# Nanobody variants against a DUF721 domain-containing protein

The nanobody covers a surface of helices and loops on a DUF721 domain-containing protein from the Patescibacteria group. The helices present acidic, basic and aromatic side chains, and an adjoining loop mixes polar and nonpolar ones.

Target sequence: MRNLSSLLERFAKILNKGSAVKENIAETVFNLAKVNLDPENIYLKNGVLEISASAPAKNEIRLKEEIIKTKLREVYKINISRVLYK

Starting nanobody: QVQLVESGGGLVQAGGSLRLSCAASGSIFGFPSMGWYRQAPGKQRELVAAINVFGKIAYADSVKGRFTISRGNAKNTVYLQMNSLSVEDTAVYYCAAGRSVNPDDLFLDDRVKYWGQGTQVTVSS

Predicted complex (target, then binder):
Amino acid sequence: MRNLSSLLERFAKILNKGSAVKENIAETVFNLAKVNLDPENIYLKNGVLEISASAPAKNEIRLKEEIIKTKLREVYKINISRVLYK
Amino acid sequence: QVQLVESGGGLVQAGGSLRLSCAASGSIFGFPSMGWYRQAPGKQRELVAAINVFGKIAYADSVKGRFTISRGNAKNTVYLQMNSLSVEDTAVYYCAAGRSVNPDDLFLDDRVKYWGQGTQVTVSS
Repeated sequence: MRNLSSLLERFAKILNKGSAVKENIAETVFNLAKVNLDPENIYLKNGVLEISASAPAKNEIRLKEEIIKTKLREVYKINISRVLYK
Repeated sequence: QVQLVESGGGLVQAGGSLRLSCAASGSIFGFPSMGWYRQAPGKQRELVAAINVFGKIAYADSVKGRFTISRGNAKNTVYLQMNSLSVEDTAVYYCAAGRSVNPDDLFLDDRVKYWGQGTQVTVSS
């Protein structure tokens, strides 16, 4: 049962691709704000994260914005300076 | 607290069909991905099919064209329609749920957050 480190290394390589980054953002948002984001509605460029979602989902995410940014940096090394809600 | 409850397993002749159901009971929120694993005697568990909350699907190559996964309107229920069954499909089938919206993530069993207790499917020749 101890093949976790090799799987994590493969995932870390995959996770640095653009689609994997959006999937990791969506997972973090689900874990912390209990909303599902479609990765197709997530854009990240130059540290600016743009999120398109329903008004209730945006409100839930906004309430957890700082811990979401912290978790993304700590777990995935994804650095978010600003979040824009569309 | 979350429980995954499977139903629909049983004995079936080769060439036949079964439909498995999995309901998440006690759920506080919908899971981003749900799917089915199976484990035959002496074999490792393997993913059969997964579907995310947005309808994206992944299948194991061995079941493509024969099995169909779907998700119920409430997103807390997943179904597996199994057609053209053969003896090689005999296994315990487990419902699985994970926190990634990528259904391919469930191919890694350590990414599964919740497991069902399993339902036996036996295909006789």

All structures and effects described here come from comparing computed models of the complex, and none is measured. Each variant carries one mutation relative to the baseline, the best design up to that point. Residues are numbered sequentially along each chain, not by an antibody convention.

## Glutamate in place of Asn102

Asn102, in the binder's CDR3 loop, lies against target Glu23 and forms a hydrogen bond with it. According to the prediction, the glutamate variant binds far worse than the starting design. It cannot be placed reliably on the target. A likely cause is that glutamate replaces a hydrogen-bond donor with a negative charge beside an acidic residue.

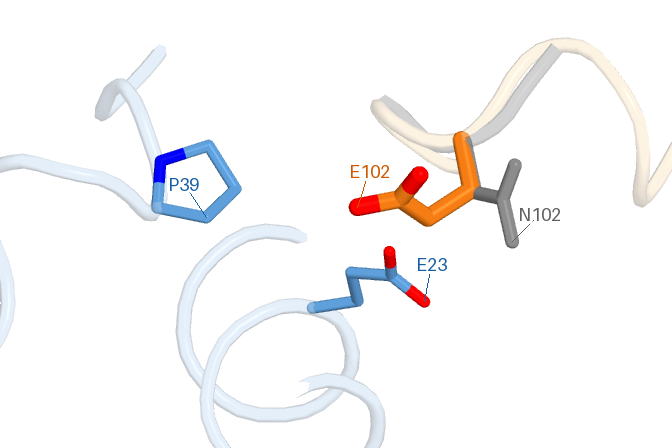
Glutamate (orange) in place of Asn102 (gray), superposed on the baseline pose, with target Glu23 and Pro39 (blue). Only one of the repeated predictions is pictured each time, with dashes for its possible hydrogen bonds; a bond that most other predictions lack is treated as absent in the text.

## Serine in place of Arg99

Arg99, also in CDR3, rests on target Phe30. Against the target, serine here makes for a better predicted binder, and this variant becomes the baseline. Ser99 keeps the Phe30 contact and both touches and hydrogen-bonds to target Glu27, while binder Leu108 loses contact with target Leu7. The short hydroxyl side chain may fit against this helix more easily than arginine does.

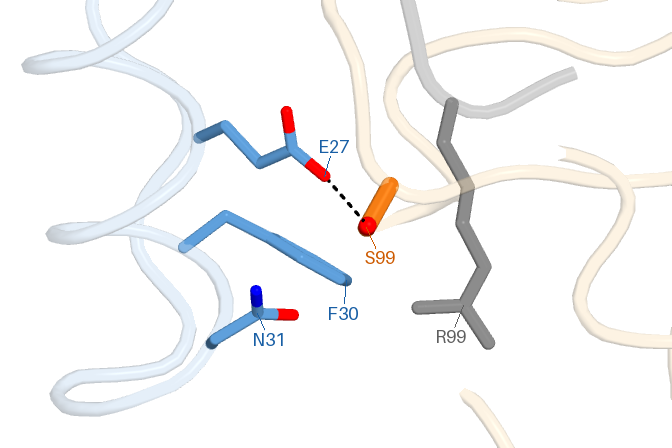
Serine in place of Arg99, with target Glu27, Phe30 and Asn31.

## Threonine in place of Ser100

Ser100 of CDR3 only grazes target Glu27. Predicted binding with threonine worsens, so serine stays. Thr100 makes the same marginal contact, but neighboring Ser99 no longer packs against Glu27. The added methyl group may disturb the way this stretch of loop meets the helix.

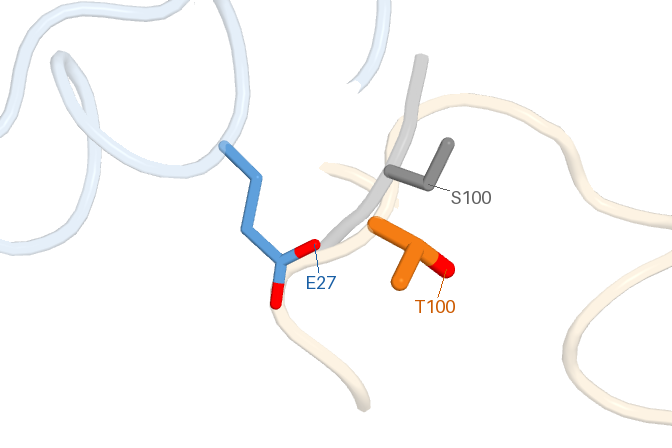
Threonine in place of Ser100, with target Glu27.

## Tyrosine in place of Asn102

This mutation substitutes an aromatic side chain for the binder amide that bonds to target Glu23. The computed verdict is greatly weakened binding relative to the baseline. No dependable bound arrangement emerges. Tyrosine can donate a hydrogen bond, but its ring probably demands too much room and carries the hydroxyl too far out.

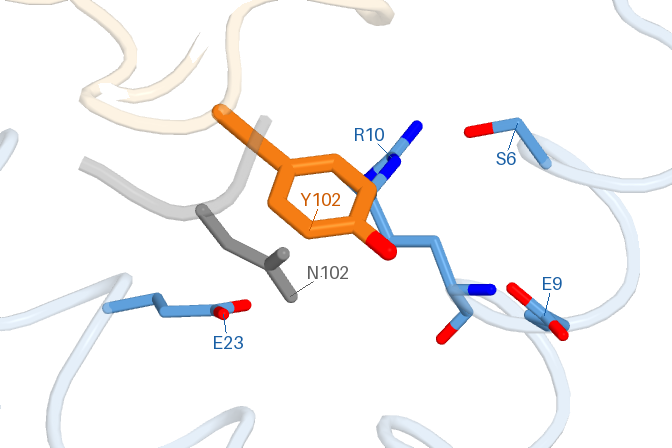
Tyrosine in place of Asn102, with target Ser6, Glu9, Arg10 and Glu23.

## Arginine in place of Phe107

Phe107 of CDR3 leans on target Glu9. Relative to the baseline, arginine makes the modelled interaction stronger, and the mutation is carried forward. Arg107 itself has no persistent target contact. Elsewhere, binder Asp110 gains a salt bridge to target Arg10, and binder Phe29 picks up packing against target Phe30, also seen in the starting design. The benefit may therefore be indirect, through a resettling of the loops.

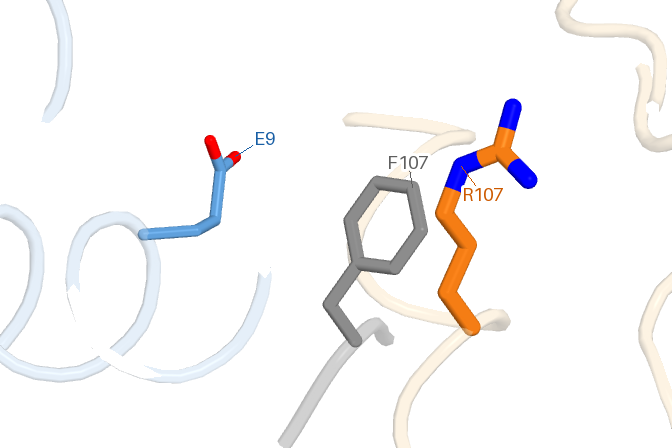
Arginine in place of Phe107, with target Glu9.

## Threonine in place of Pro32

Pro32, in CDR1, sits against target Phe30. According to the prediction, the threonine variant binds far worse than the baseline. Its position on the target is unresolved. Proline supplies both a compact nonpolar ring and a constrained backbone, and losing either could account for the result.

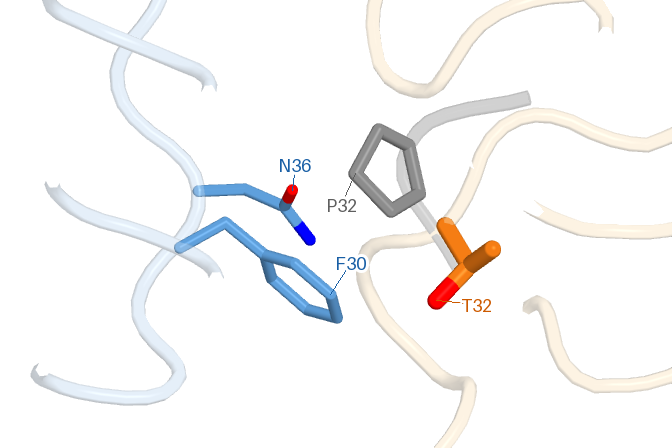
Threonine in place of Pro32, superposed on the baseline pose, with target Phe30 and Asn36.

## Asparagine in place of Phe54

Phe54, in CDR2, lies across target loop residues Asn36, Leu37 and Asp38. Asparagine here makes for a much poorer predicted binder. Asn54 reaches only Asp38, and a new contact between binder Phe31 and target Phe30 does not compensate. The broad phenyl ring appears to cover the loop in a way that a small amide cannot.

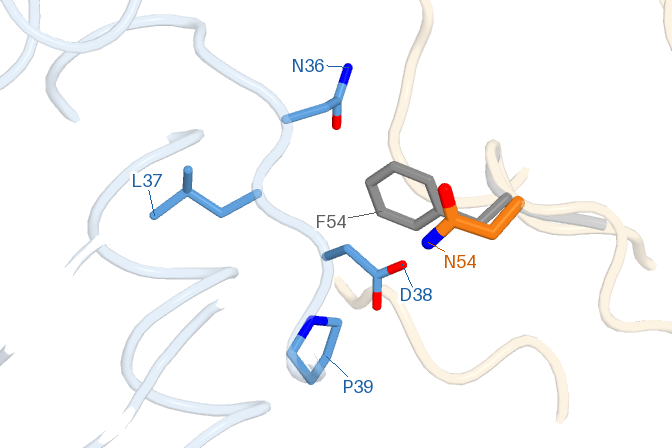
Asparagine in place of Phe54, with target Asn36, Leu37, Asp38 and Pro39.

## Valine in place of Pro32

Valine puts a branched hydrocarbon where the binder's proline meets target Phe30. Computed binding worsens sharply. As with threonine, the complex has no reliable geometry, which suggests that nonpolar character alone cannot replace the shape or backbone restraint of proline.

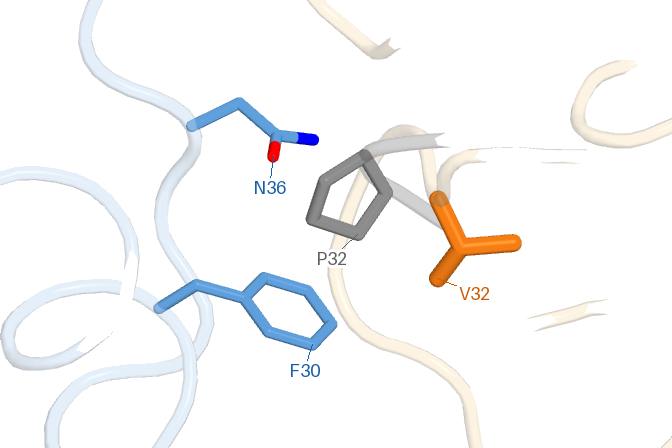
Valine in place of Pro32, superposed on the baseline pose, with target Phe30 and Asn36.

## Leucine in place of Phe29

Phe29 of CDR1 contacts target Phe30 and Lys34. For leucine, the prediction is essentially unchanged binding, and the baseline keeps phenylalanine. Leu29 has no consistent target contact, and the salt bridge from binder Asp110 to target Arg10 also disappears. These contacts seem to contribute little on balance.

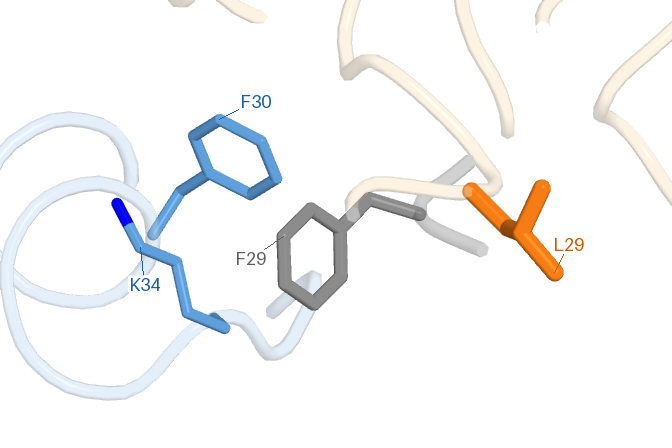
Leucine in place of Phe29, with target Phe30 and Lys34.

## Serine in place of Asp110

Asp110 of CDR3 pairs with target Arg10. Relative to the baseline, serine makes the predicted interaction neither clearly stronger nor weaker, and it is not adopted. Ser110 does not steadily engage the target, and binder Leu108 leaves target Ser6. Binder Arg111 is also no longer close to target Lys13, so relief of repulsion between these positive charges may offset the lost salt bridge.

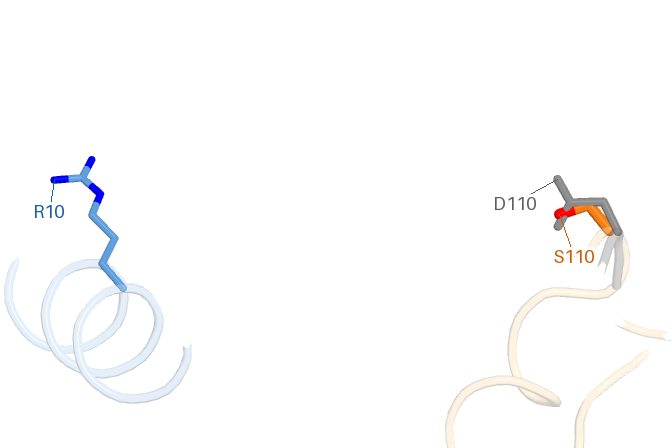
Serine in place of Asp110, with target Arg10.

## Serine in place of Gly30

Binder Gly30, in CDR1, makes a backbone hydrogen bond to target Asn36. According to the prediction, the serine variant binds better, and it becomes the baseline. Ser30 makes the same backbone bond, so the contacts do not explain the gain. One possibility is that serine, being less flexible than glycine, steadies the loop.

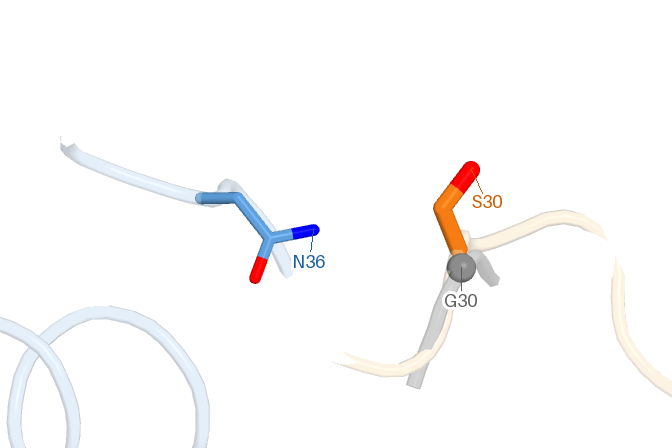
Serine in place of Gly30, with target Asn36.

## Threonine in place of Ser33

Ser33 of CDR1 has no lasting contact with the target. Threonine makes for a binder of about the same predicted strength, and serine is retained. Thr33 is similarly disengaged, which is probably why its extra methyl group matters little.

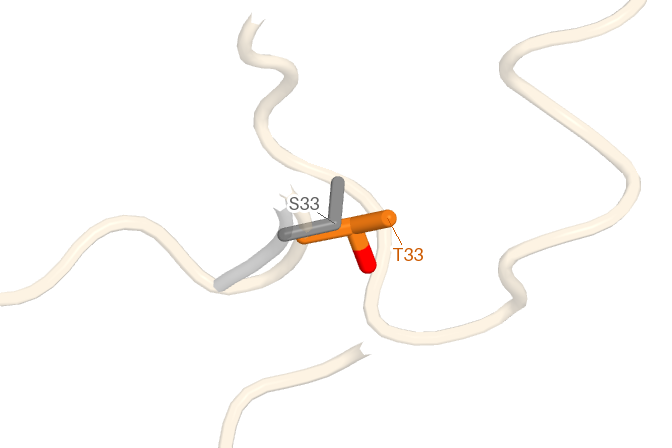
Threonine in place of Ser33, with no target residue near enough to show.

## Tyrosine in place of Asp109

Asp109 of CDR3 just brushes target Arg2. Modelled binding with tyrosine holds roughly level, and the baseline stands. Tyr109 finds no stable partner, while binder Leu108 and Asp110 lose their contacts with target Ser6 and Arg10, respectively. A close approach of negative charges, binder Asp105 and target Glu27, also disappears and may balance these losses.

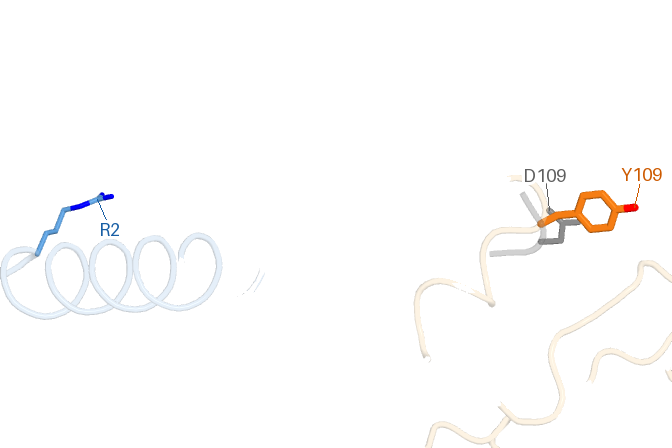
Tyrosine in place of Asp109, with target Arg2.

## Proline in place of Asn102

Proline removes the binder amide that hydrogen-bonds to target Glu23 and restricts the CDR3 backbone. The computed verdict is much weaker binding than the baseline. Pro102 scarcely reaches Glu23. Binder Ser99 stops packing against target Glu27 and binder Leu108 against target Ser6, although binder Asp105 is no longer near the like charge of Glu27. Together, the substitutions at position 102 suggest a need for a compact, well-placed hydrogen-bond donor.

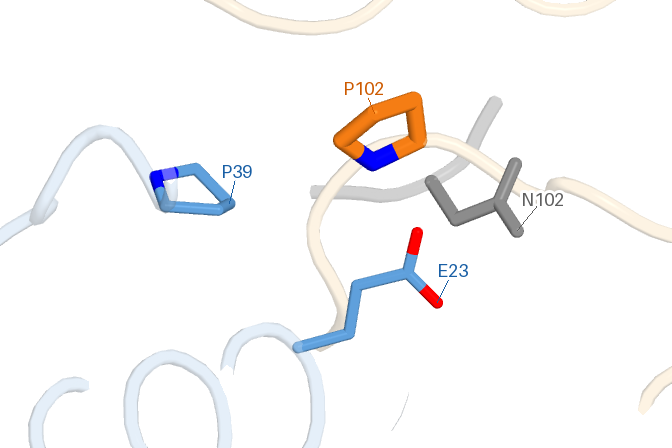
Proline in place of Asn102, with target Glu23 and Pro39.

## Leucine in place of Phe31

Binder Phe31, in CDR1, makes only glancing contact with target Asn36. Relative to the baseline, leucine leaves the predicted interaction about as strong, and it is not carried forward. Leu31 has no sustained target contact, consistent with a minor role for this side chain at the interface.

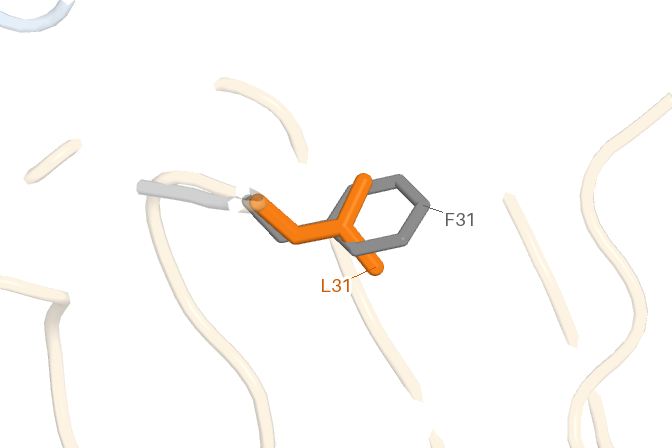
Leucine in place of Phe31, with no target residue near enough to show.

## Asparagine in place of Ser99

Binder Ser99 touches target Glu27 and Phe30 and hydrogen-bonds to the former. According to the prediction, the asparagine variant binds about as well as the baseline, which keeps serine. Asn99 still meets Phe30 but hydrogen-bonds to target Asn31 instead, and binder Asp105 is no longer close to Glu27. One small polar residue can apparently stand in for another by using a different partner on the helix.

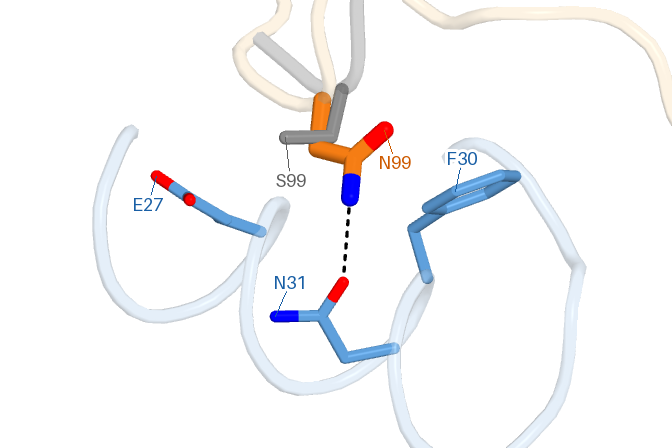
Asparagine in place of Ser99, with target Glu27, Phe30 and Asn31.

## Alanine in place of Phe54

Alanine removes the CDR2 ring that spans target Asn36, Leu37 and Asp38. Against the target, this makes for a far worse predicted binder. Ala54 retains only a faint contact with Asp38. Because small polar and small nonpolar replacements both fare badly, lost coverage of the loop is the likely common cause.

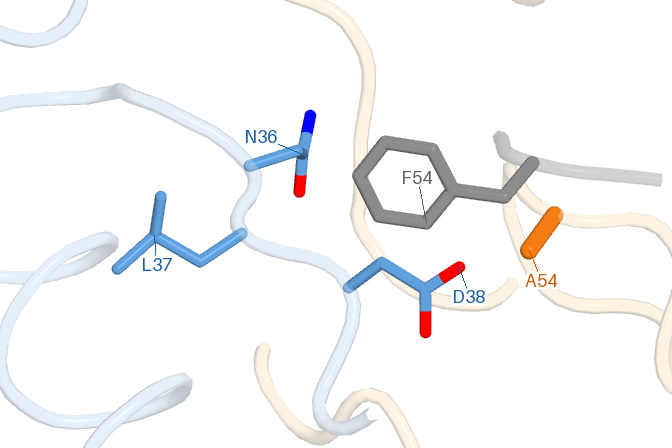
Alanine in place of Phe54, with target Asn36, Leu37 and Asp38.

## Leucine in place of Pro32

Leucine offers a longer nonpolar side chain where binder Pro32 rests on target Phe30. Predicted binding with leucine worsens greatly. The variant has no trustworthy placement on the target. Unlike threonine and valine, leucine is not branched next to the backbone, so the shared problem is probably the absence of the proline ring.

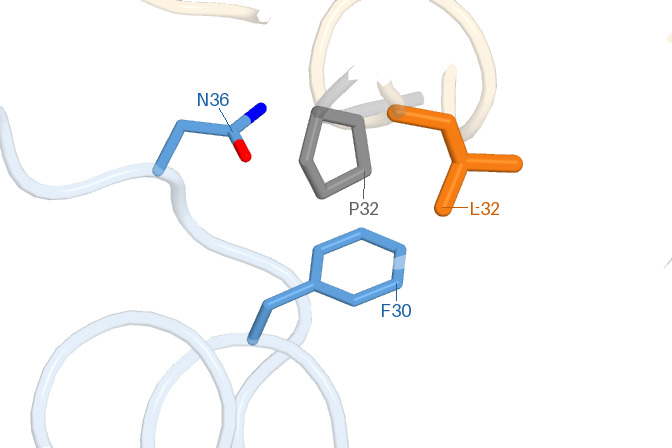
Leucine in place of Pro32, superposed on the baseline pose, with target Phe30 and Asn36.

## The resulting design

The best design in the series carries serine in place of Gly30, serine in place of Arg99 and arginine in place of Phe107. It is predicted to bind far better than the starting nanobody, and its interface is modelled with confidence.

Final nanobody: QVQLVESGGGLVQAGGSLRLSCAASGSIFSFPSMGWYRQAPGKQRELVAAINVFGKIAYADSVKGRFTISRGNAKNTVYLQMNSLSVEDTAVYYCAAGSSVNPDDLRLDDRVKYWGQGTQVTVSS

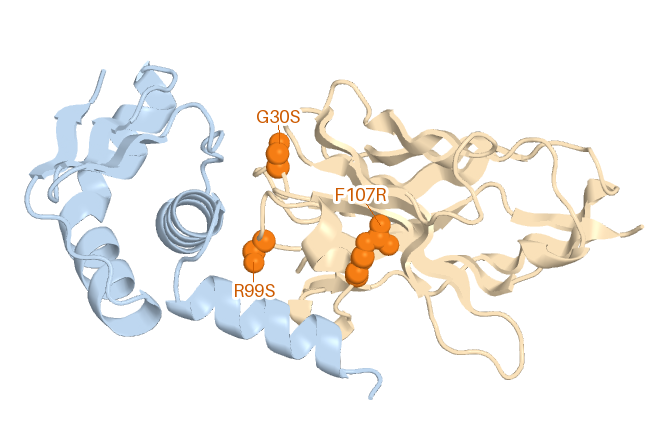
The final complex, with the target in pale blue, the binder in pale orange and the side chains that differ from the start as orange spheres.

## What the target favors in a binder

The predictions point to binder positions 32, 54 and 102 as the main supports of the interface. They favor proline at 32 against target Phe30, a broad ring such as phenylalanine at 54 across target Asn36 to Asp38, and asparagine at 102 to hydrogen-bond with target Glu23. Binder Val53 on target Asn36, binder Val101 on target Pro39, and salt bridges from binder Asp105 and Arg111 to target Lys13 and Glu27 also appear in the final model, but their importance is untested.

Around this core, the predictions favor a small polar residue at binder position 99, either serine or asparagine, that can touch target Phe30 while hydrogen-bonding nearby. They also prefer serine to glycine at binder position 30 and arginine to phenylalanine at 107, although neither adds a direct contact. Binder positions 29, 31, 33, 109 and 110 tolerate the substitution tried at each, even when a modelled salt bridge is lost.

The binder changes to avoid, on these predictions, are replacing Pro32, even with another nonpolar residue, shrinking Phe54, and putting an acidic, bulky or backbone-restricting residue at 102. Threonine at 100 is also disfavored, though less severely.